Q: The target is a DUF3106 domain-containing protein from Meiothermus: MKRTVAFWTLLALGLALAQGGPPNLSPETRQRFEAYRPVFELVATIGLMEELDKQRDLSLTKAQAQRLLPILRDLQNRPDLKPAEAAKALSTIEDSILTPAQLKWMDETLLKRREEARQRQGQNPQAGSPQAPGGRGGLFQAIAQGRPYNPFREQPRAAESLKNLITLLSKR

The starting design is a 67-residue minibinder: SKRRRRRERKKIIKEMRKFVEKLREFGEDNNADILEDGIEDFNDDDDKYFMLLYLFYLFLKKMLKEQ

Modelled complex:
């Protein structure tokens, strides 16, 4: 099974916007937003891989780590990240490195996490002050300008998740 | 009008801030950080920026099945 029809790959975002979106949204702005969606998805995927590795039966193997580390180190070290480069990295991870069982776990975990968070409303305290992100005017300014944007350099939480995953995999 | 558009955007921004808190409650901290940063960097004179921010907000609302 290819990438699942989970919310990350849901093409209905364009359909939902056509049905209930703002009436004056230009096709060019919509297309640009969709081109950058792999950047959001890559951040989420890296965070989930950190949790995946804690699963007893689904931990990333030494062989998977050897294939992942060059990709992850490249993401960490590049000054920016084109949307197509994010899409390629995401496709390589999901289509060539992770197993179907690992991908299934990631999809199910996203759904479970959302259901649990809804039931625990008010129990998850404020996670962070917005103390350091966005030296270049943030992601949406980059999208508006059509310029590359690397969340693993510009967003402290994403940078930390990537660093932790690299450390974990380097010990394999 | 410009004044009406500005009032409508202020209302939407206020709703987005409330939604950032919902995202954190749902464990969507990365998405919450992205949305919050977008709100903080928003300039009233940048229509394209606002529409991209609004698209992201609608995407996240649909993801959580919020209206």
């Amino acid at each position: 099974m290819k990438r699942t029809v989970a919310f990350w790959t849901l093409l209905a975002l364009g359909l939902a916007l056509a049905q209930g979106g703002p009436p004056n949204l230009s096709p060019e702005t919509r297309q640009r937003f969709e081109a950058y969606r792999p950047v959001f998805e890559l951040v989420a995927t890296i965070g989930l891989m950190e949790e995946l590795d804690k699963q007893r039966d689904l931990s990333l193997t030494k062989a998977q780590a050897q294939r992942l580390l060059p990709i992850l180190r490249d993401l960490q070290n590049r000054p920016d990240l084109k949307p197509a480069e994010a899409a390629k990295a995401l496709s390589t991870i999901e289509d060539s490195i992770l197993t179907p069982a690992q991908l299934k776990w990631m999809d199910e975990t996203l759904l479970k996490r959302r259901e649990e968070a809804r039931q625990r409303q008010g129990q998850n305290p404020q996670a962070g002050s917005p103390q350091a992100p966005g030296g270049r005017g943030g992601l949406f300014q980059a999208i508006a300008q059509g310029r590359p944007y690397n969340p693993f350099r510009e967003q402290p939480r994403a940078a930390e998740s990537l660093k932790n995953l690299i450390t974990l995999l380097s010990k394999r | 009008s410009k004044r009406r558009r500005r009032r409508e955007r202020k209302k939407i921004i206020k709703e987005m801030r409330k939604f950032v808190e919902k995202l954190r409650e749902f464990g969507e901290d990365n998405n919450a950080d992205i949305l919050e940063d977008g709100i903080e960097d928003f300039n009233d004179d940048d229509d394209k920026y606002f529409m991209l921010l609004y698209l992201f907000y609608l995407f996240l609302k649909k993801m959580l099945k919020e209206q």

Where do they meet?

A: Every structure and outcome here is computed, with no experimental confirmation. Binder helix 3 lays L52, L55 and F56 against a hydrophobic patch that includes target F33, F40 and F140. Helix 2 runs past target V43 and R157, and the end of helix 1 meets the target helix carrying A117.

Q: What happens in the first trial, with binder mutations F26→R and K48→Y?

A: F26 rests on target A117 and R118, while K48 touches target A144 near the similarly charged R32. The pair is predicted to bind worse, and the starting design remains the parent. No reliable pose emerges to show which mutation is responsible.

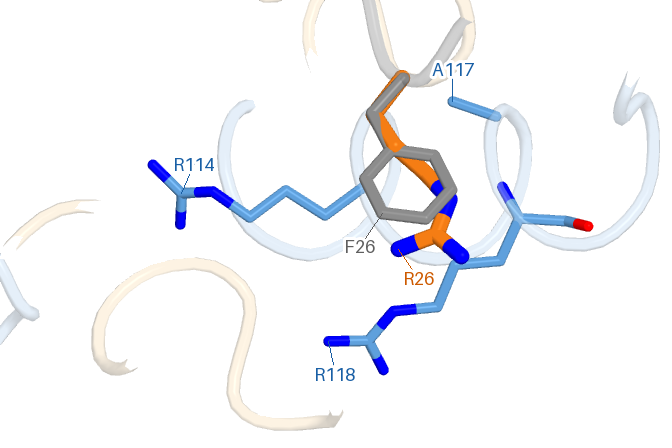
F26→R laid onto the earlier pose near target A117 and R118, with the old side chain gray, the new one orange and target residues blue. Each close-up shows one of several predicted models, with close polar atoms joined by dashes; only those that persist from model to model count as bonds in the text.

Q: What about E25→K with D29→L?

A: E25 grazes target A117, Q121 and G122, and D29 forms a salt bridge with target R157. This is a predicted gain, and both mutations enter the parent. L29 lies against R157, while K25 makes little contact. Leucine against the arginine's hydrocarbon stem may compensate for the bridge, but neither mutation is tested alone.

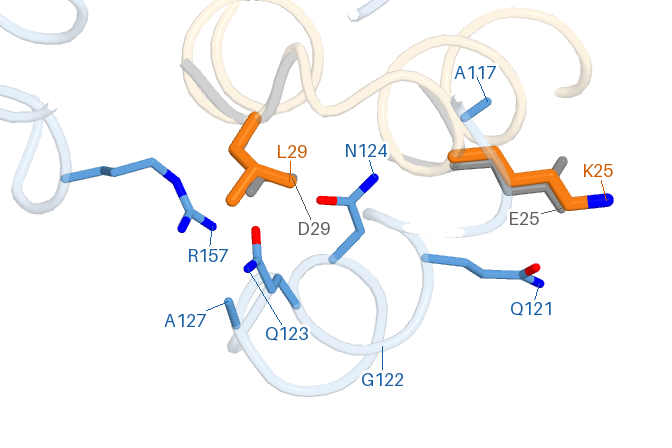
E25→K and D29→L, with target A117, Q121 and R157.

Q: And N30→D alone?

A: N30 sits against target V43 and R157. The variant is predicted to bind far worse and is dropped. It has no dependable pose, but aspartate is nearly the same size, so the likely cost is burying a charge beside the valine, even with an arginine nearby.

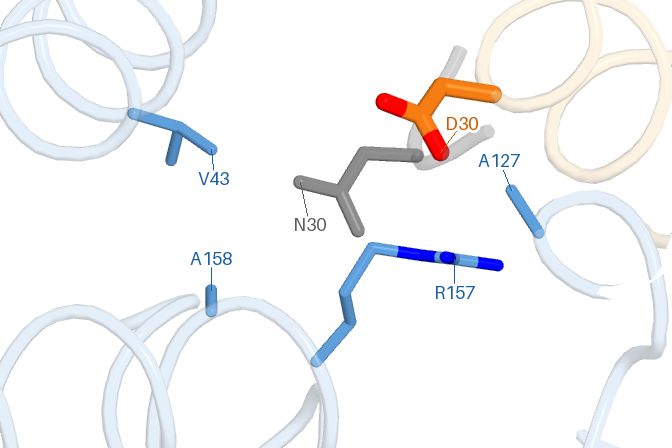
N30→D beside target V43 and R157.

Q: Suppose N30→D comes with F56→V?

A: N30 has those same partners, and F56 nestles among target F33, F40 and F140. The predicted loss is again large, with no credible placement. Valine may underfill the aromatic patch, although N30→D could explain the result by itself.

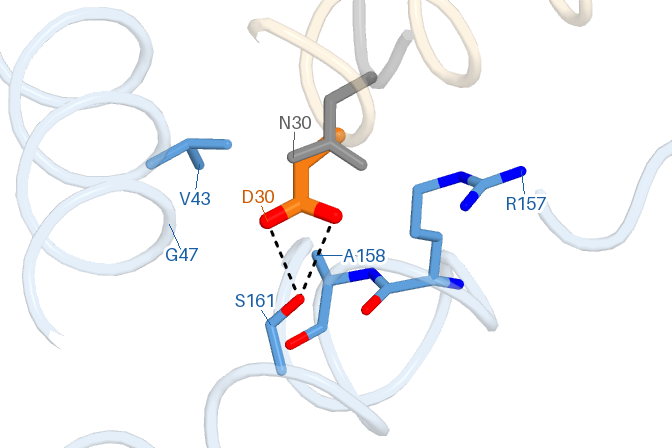
N30→D with target V43, G47 and R157.

Q: How do E28→F and K62→E fare?

A: Loop residue E28 pairs with target R114, and K62 has no lasting partner. The design is predicted to bind better and becomes the parent. F28 lies on target R113 and R114, the binder's G27 backbone hydrogen-bonds to R113, and F26 gains target E116 and R120. E62 stays free, suggesting that the ring against the arginines matters more.

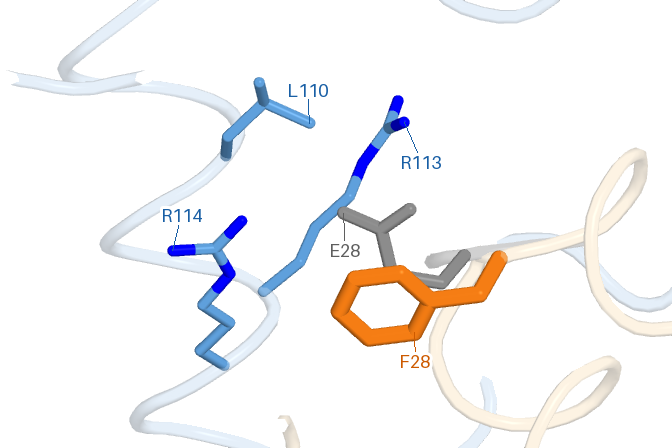
E28→F near target L110, R113 and R114.

Q: What follows from M63→Y and L64→W?

A: Late in helix 3, M63 brushes target R114 and L64 contacts target A117. A large predicted loss rules the pair out. Both rings reach target L110, and Y63 also meets target A44, but the binder shifts and loses the G27 hydrogen bond. The added bulk may force that move.

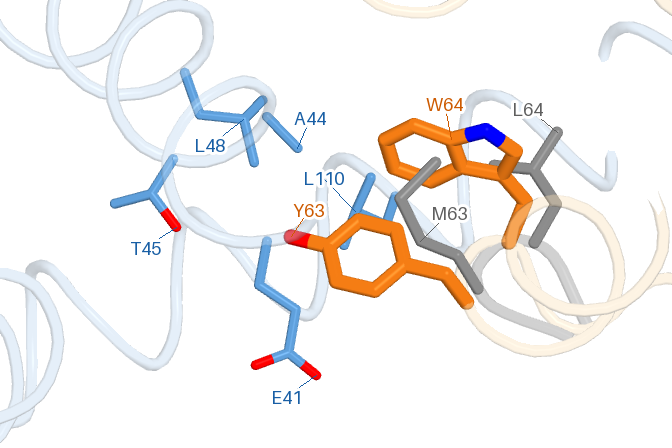
M63→Y and L64→W near target A44 and L110, with the old binder laid onto the new pose.

Q: And D33→Q with L55→E?

A: D33 makes a salt bridge to target R157, and L55 touches target P22 and F33. This variant is predicted to bind far worse, with its pose unresolved. Removing the bridge or putting a carboxylate on a nonpolar surface could each be costly.

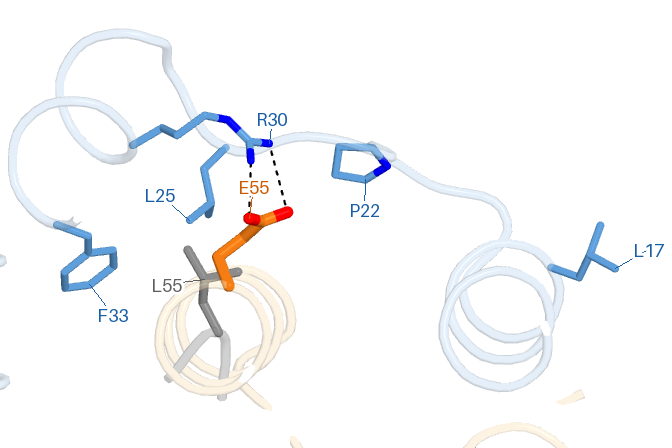
L55→E among target P22, L25 and F33.

Q: What does F59→R do?

A: F59, in helix 3, leans on target R37 and F40. The mutation brings a predicted gain and is kept. R59 lies along target F33 and forms a salt bridge with target E34, so a long stem with a positive tip seems to suit this edge of the patch.

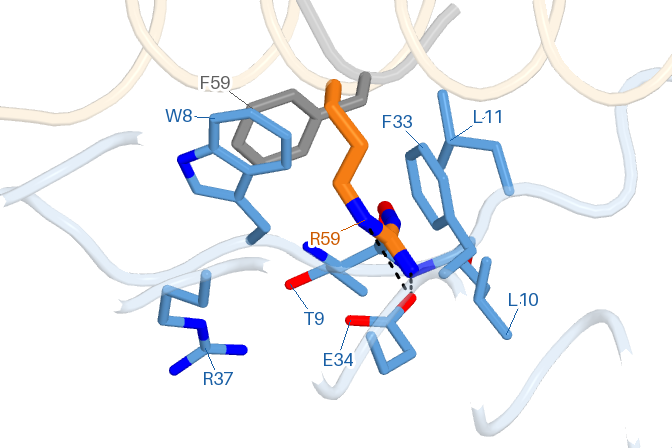
F59→R with target F33, E34 and R37.

Q: How about D37→E and L52→D?

A: D37 hydrogen-bonds to target Q155, while L52 is surrounded by target T29, F33, I143 and A144. The result is a large predicted loss, without a trustworthy pose. Charge in that mostly nonpolar pocket is the likelier cause, though lengthening D37 may contribute.

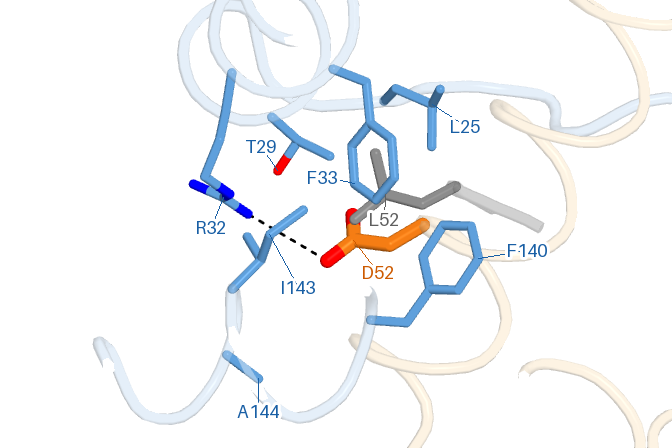
L52→D amid target T29, F33, I143 and A144.

Q: And I34→M with D41→N, both in helix 2?

A: I34 contacts target F140, and D41 lies against target G135 and G137. The pair is predicted to bind better and is carried forward. M34 reaches target V43, N41 hydrogen-bonds to the target's G135 backbone, and binder D37 also settles against G135. Methionine's flexibility, the neutral amide or both may improve the fit.

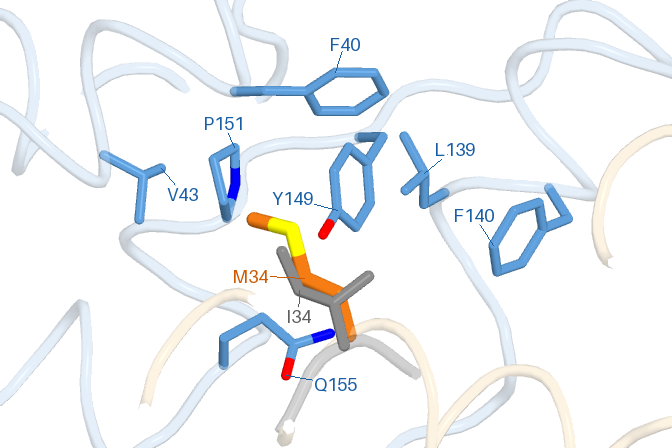
I34→M near target F40, V43 and F140.

Q: What comes of D37→T and Y54→N?

A: D37 now hydrogen-bonds to target Q155 and the backbone of target G135 through G137, whereas Y54 only skims target P22. The predicted loss is large, and the binder cannot be placed reliably. Threonine probably holds that loop less well than a carboxylate, but its effect is not isolated.

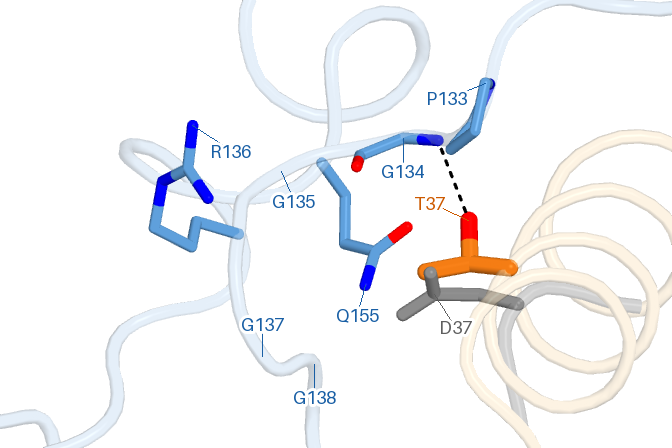
D37→T beside target G135, R136, G137 and Q155.

Q: What about F26→N with F28→A?

A: F26 covers target E116, A117 and R120, and F28 covers target R113 and R114. This design is predicted to bind far worse. N26 retains only A117, A28 has no stable contact, and the pose moves, breaking the G27 hydrogen bond and R59 salt bridge. Together, the rings appear to anchor this side.

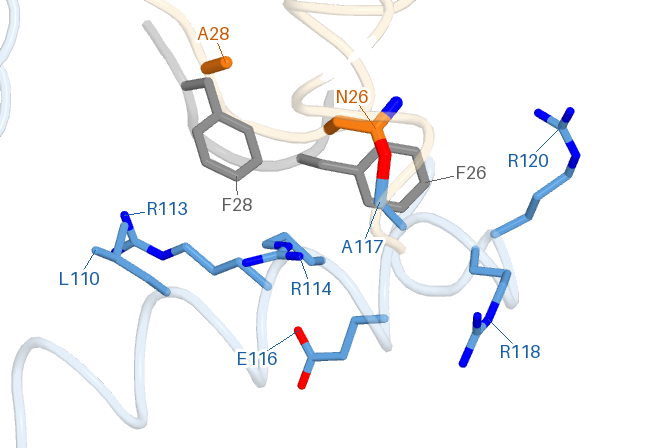
F26→N and F28→A facing target R113, R114, A117 and R120.

Q: And G38→S with L60→I?

A: G38 just reaches target F140, and L60 has no regular target contact. There is a large predicted loss and no convincing pose. The contacts do not explain it, though serine might crowd a tight spot or isoleucine disturb the binder's own packing.

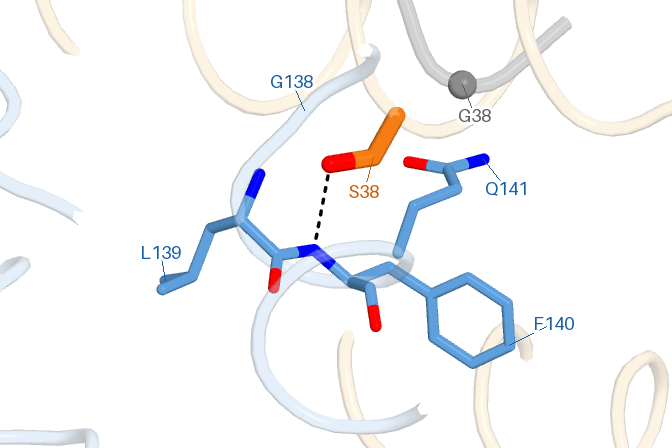
G38→S near target L139 and F140.

Q: Do E36→M and E66→L change anything?

A: E36 grazes target Q131, and E66 grazes target L11, R114 and R118. Predicted binding is about the same, so the parent stays. Neither new side chain engages much, as might be expected at the periphery.

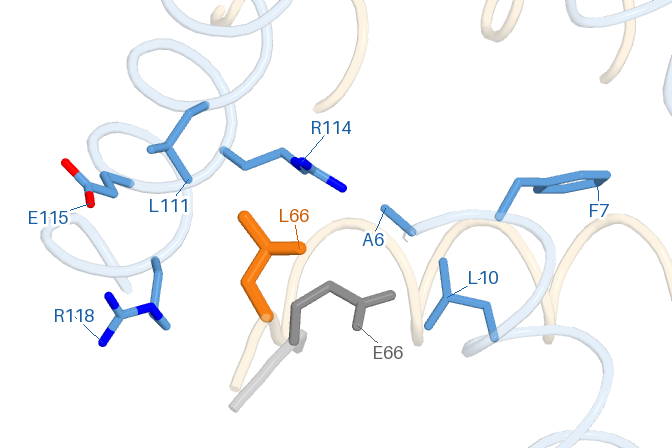
E66→L with target R114 and R118.

Q: How does D37→T do alongside R59→W?

A: D37 holds the target's G135 loop and Q155, while R59 meets target F33 and E34. The combination is predicted to bind worse. W59 contacts target F33, R37 and F40 but cannot form the salt bridge, and T37 loses the hydrogen bonds. The new packing apparently fails to repay those polar losses.

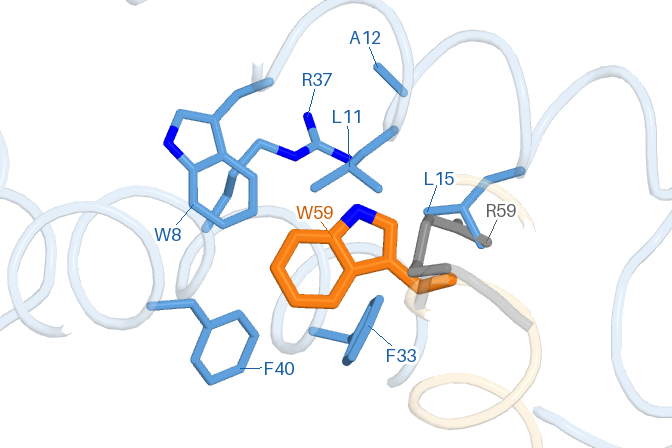
R59→W among target F33, R37 and F40.

Q: And K25→E with Q67→I?

A: K25 lightly touches target G122 through N124, and Q67 brushes target R118. This trial gives a predicted loss. E25 gains a salt bridge to target R120 and a hydrogen bond to the target's Q126 backbone, while I67 stays marginal. Binder N41 loses its bond to target G135, which may offset those additions.

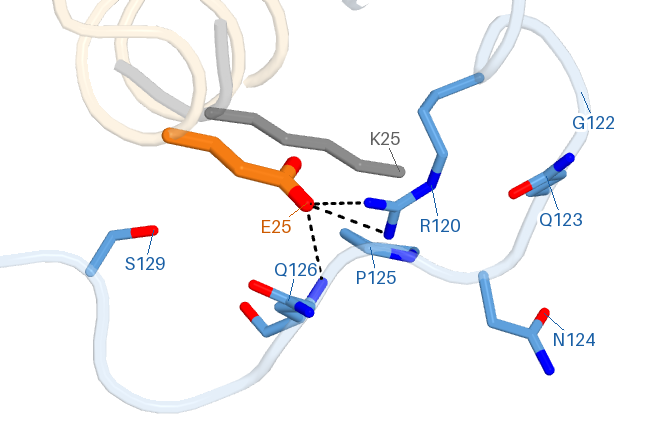
K25→E near target R120 and Q126.

Q: What about R59→K and E62→D?

A: R59 contacts target F33 and E34, and E62 scarcely reaches target L11. Predicted binding is essentially unchanged, and the parent is retained. D62 has no steady partner, while K59 keeps both the packing and the salt bridge, suggesting that either long cation serves.

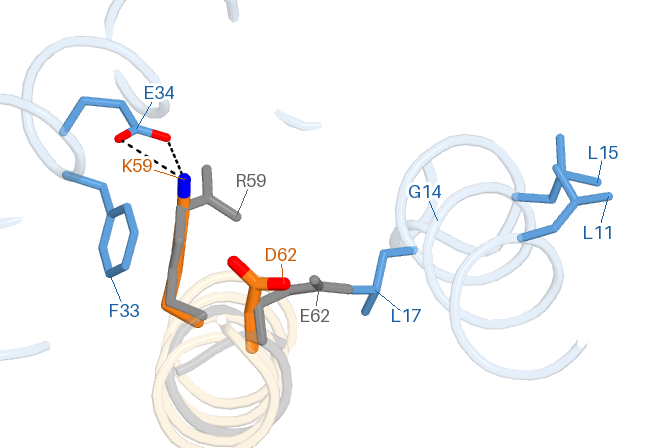
R59→K and E62→D with target L11, F33 and E34.

Q: And L60→F with E66→M?

A: L60 stays off the target, and E66 only skims target L11, R114 and R118. The variant is predicted to bind worse. Neither replacement makes lasting contact, yet the pose shifts and D37 loses its bond to target Q155. The effect may be indirect, through the binder's own packing.

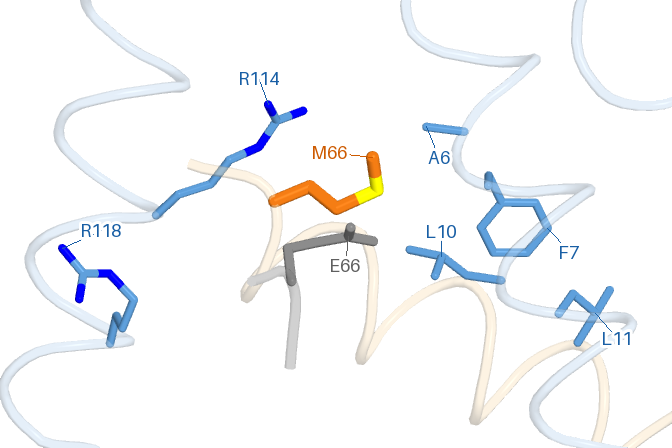
E66→M near target L11, R114 and R118.

Q: What happens with Y49→A and K65→G?

A: Y49 rests on target F140 and Q141, and K65 grazes target R118. The pair is predicted to bind better and is kept. A49 retains both partners, and G65 remains peripheral. The binder shifts, bringing E21, N30 and M34 against target P125, R157 and Q155 respectively, although F28 leaves target R114 and N41 loses its bond to target G135. Smaller side chains may allow better seating, but their effects cannot be separated.

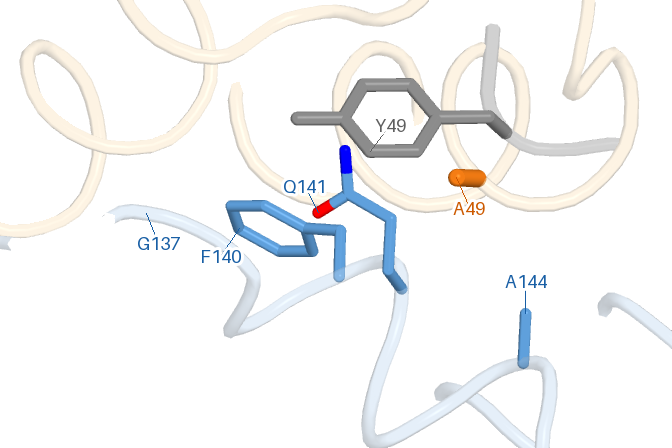
Y49→A beside target F140 and Q141.

Q: Which design comes out best overall?

A: The one carrying E25→K, E28→F, D29→L, I34→M, D41→N, Y49→A, F59→R, K62→E and K65→G is predicted to bind far better than the start: SKRRRRRERKKIIKEMRKFVEKLRKFGFLNNADMLEDGIENFNDDDDKAFMLLYLFYLRLKEMLGEQ

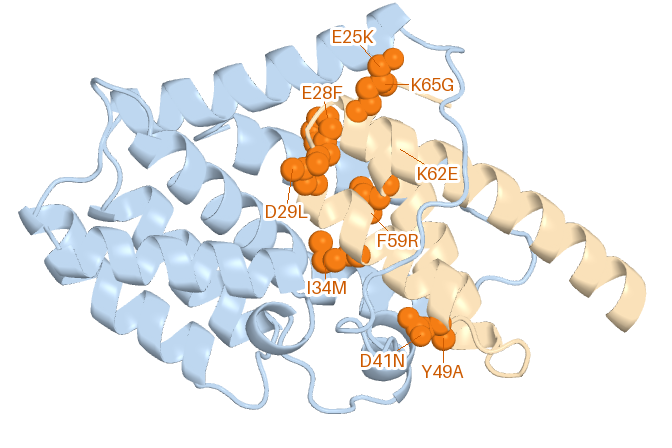
The final complex, with the target pale blue, the binder pale orange and side chains that differ from the start as orange spheres.

Q: So what does this target want from a binder?

A: The predictions favor hydrophobic side chains at binder positions 52, 55 and 56, over the patch around target F33 and F140, and aromatic rings at 26 and 28, against the target helix from R113 to R120. Along helix 2, they favor neutral asparagine at 30 beside target V43 and aspartate at 37 for target G137 and Q155, with L29 and D33 meeting target R157. Position 59 suits arginine or lysine, though the salt bridge to target E34 is absent from the final pose. Binder M34, N41 and A49 belong to favored pairs, so their individual value is less certain.

The predictions argue against acids at 30, 52 or 55, stripping the rings from 26 and 28, and adding bulky rings at 63 and 64. They also suggest caution at 38 and 60, despite little target contact there. Apart from N30→D, these warnings rest on paired mutations.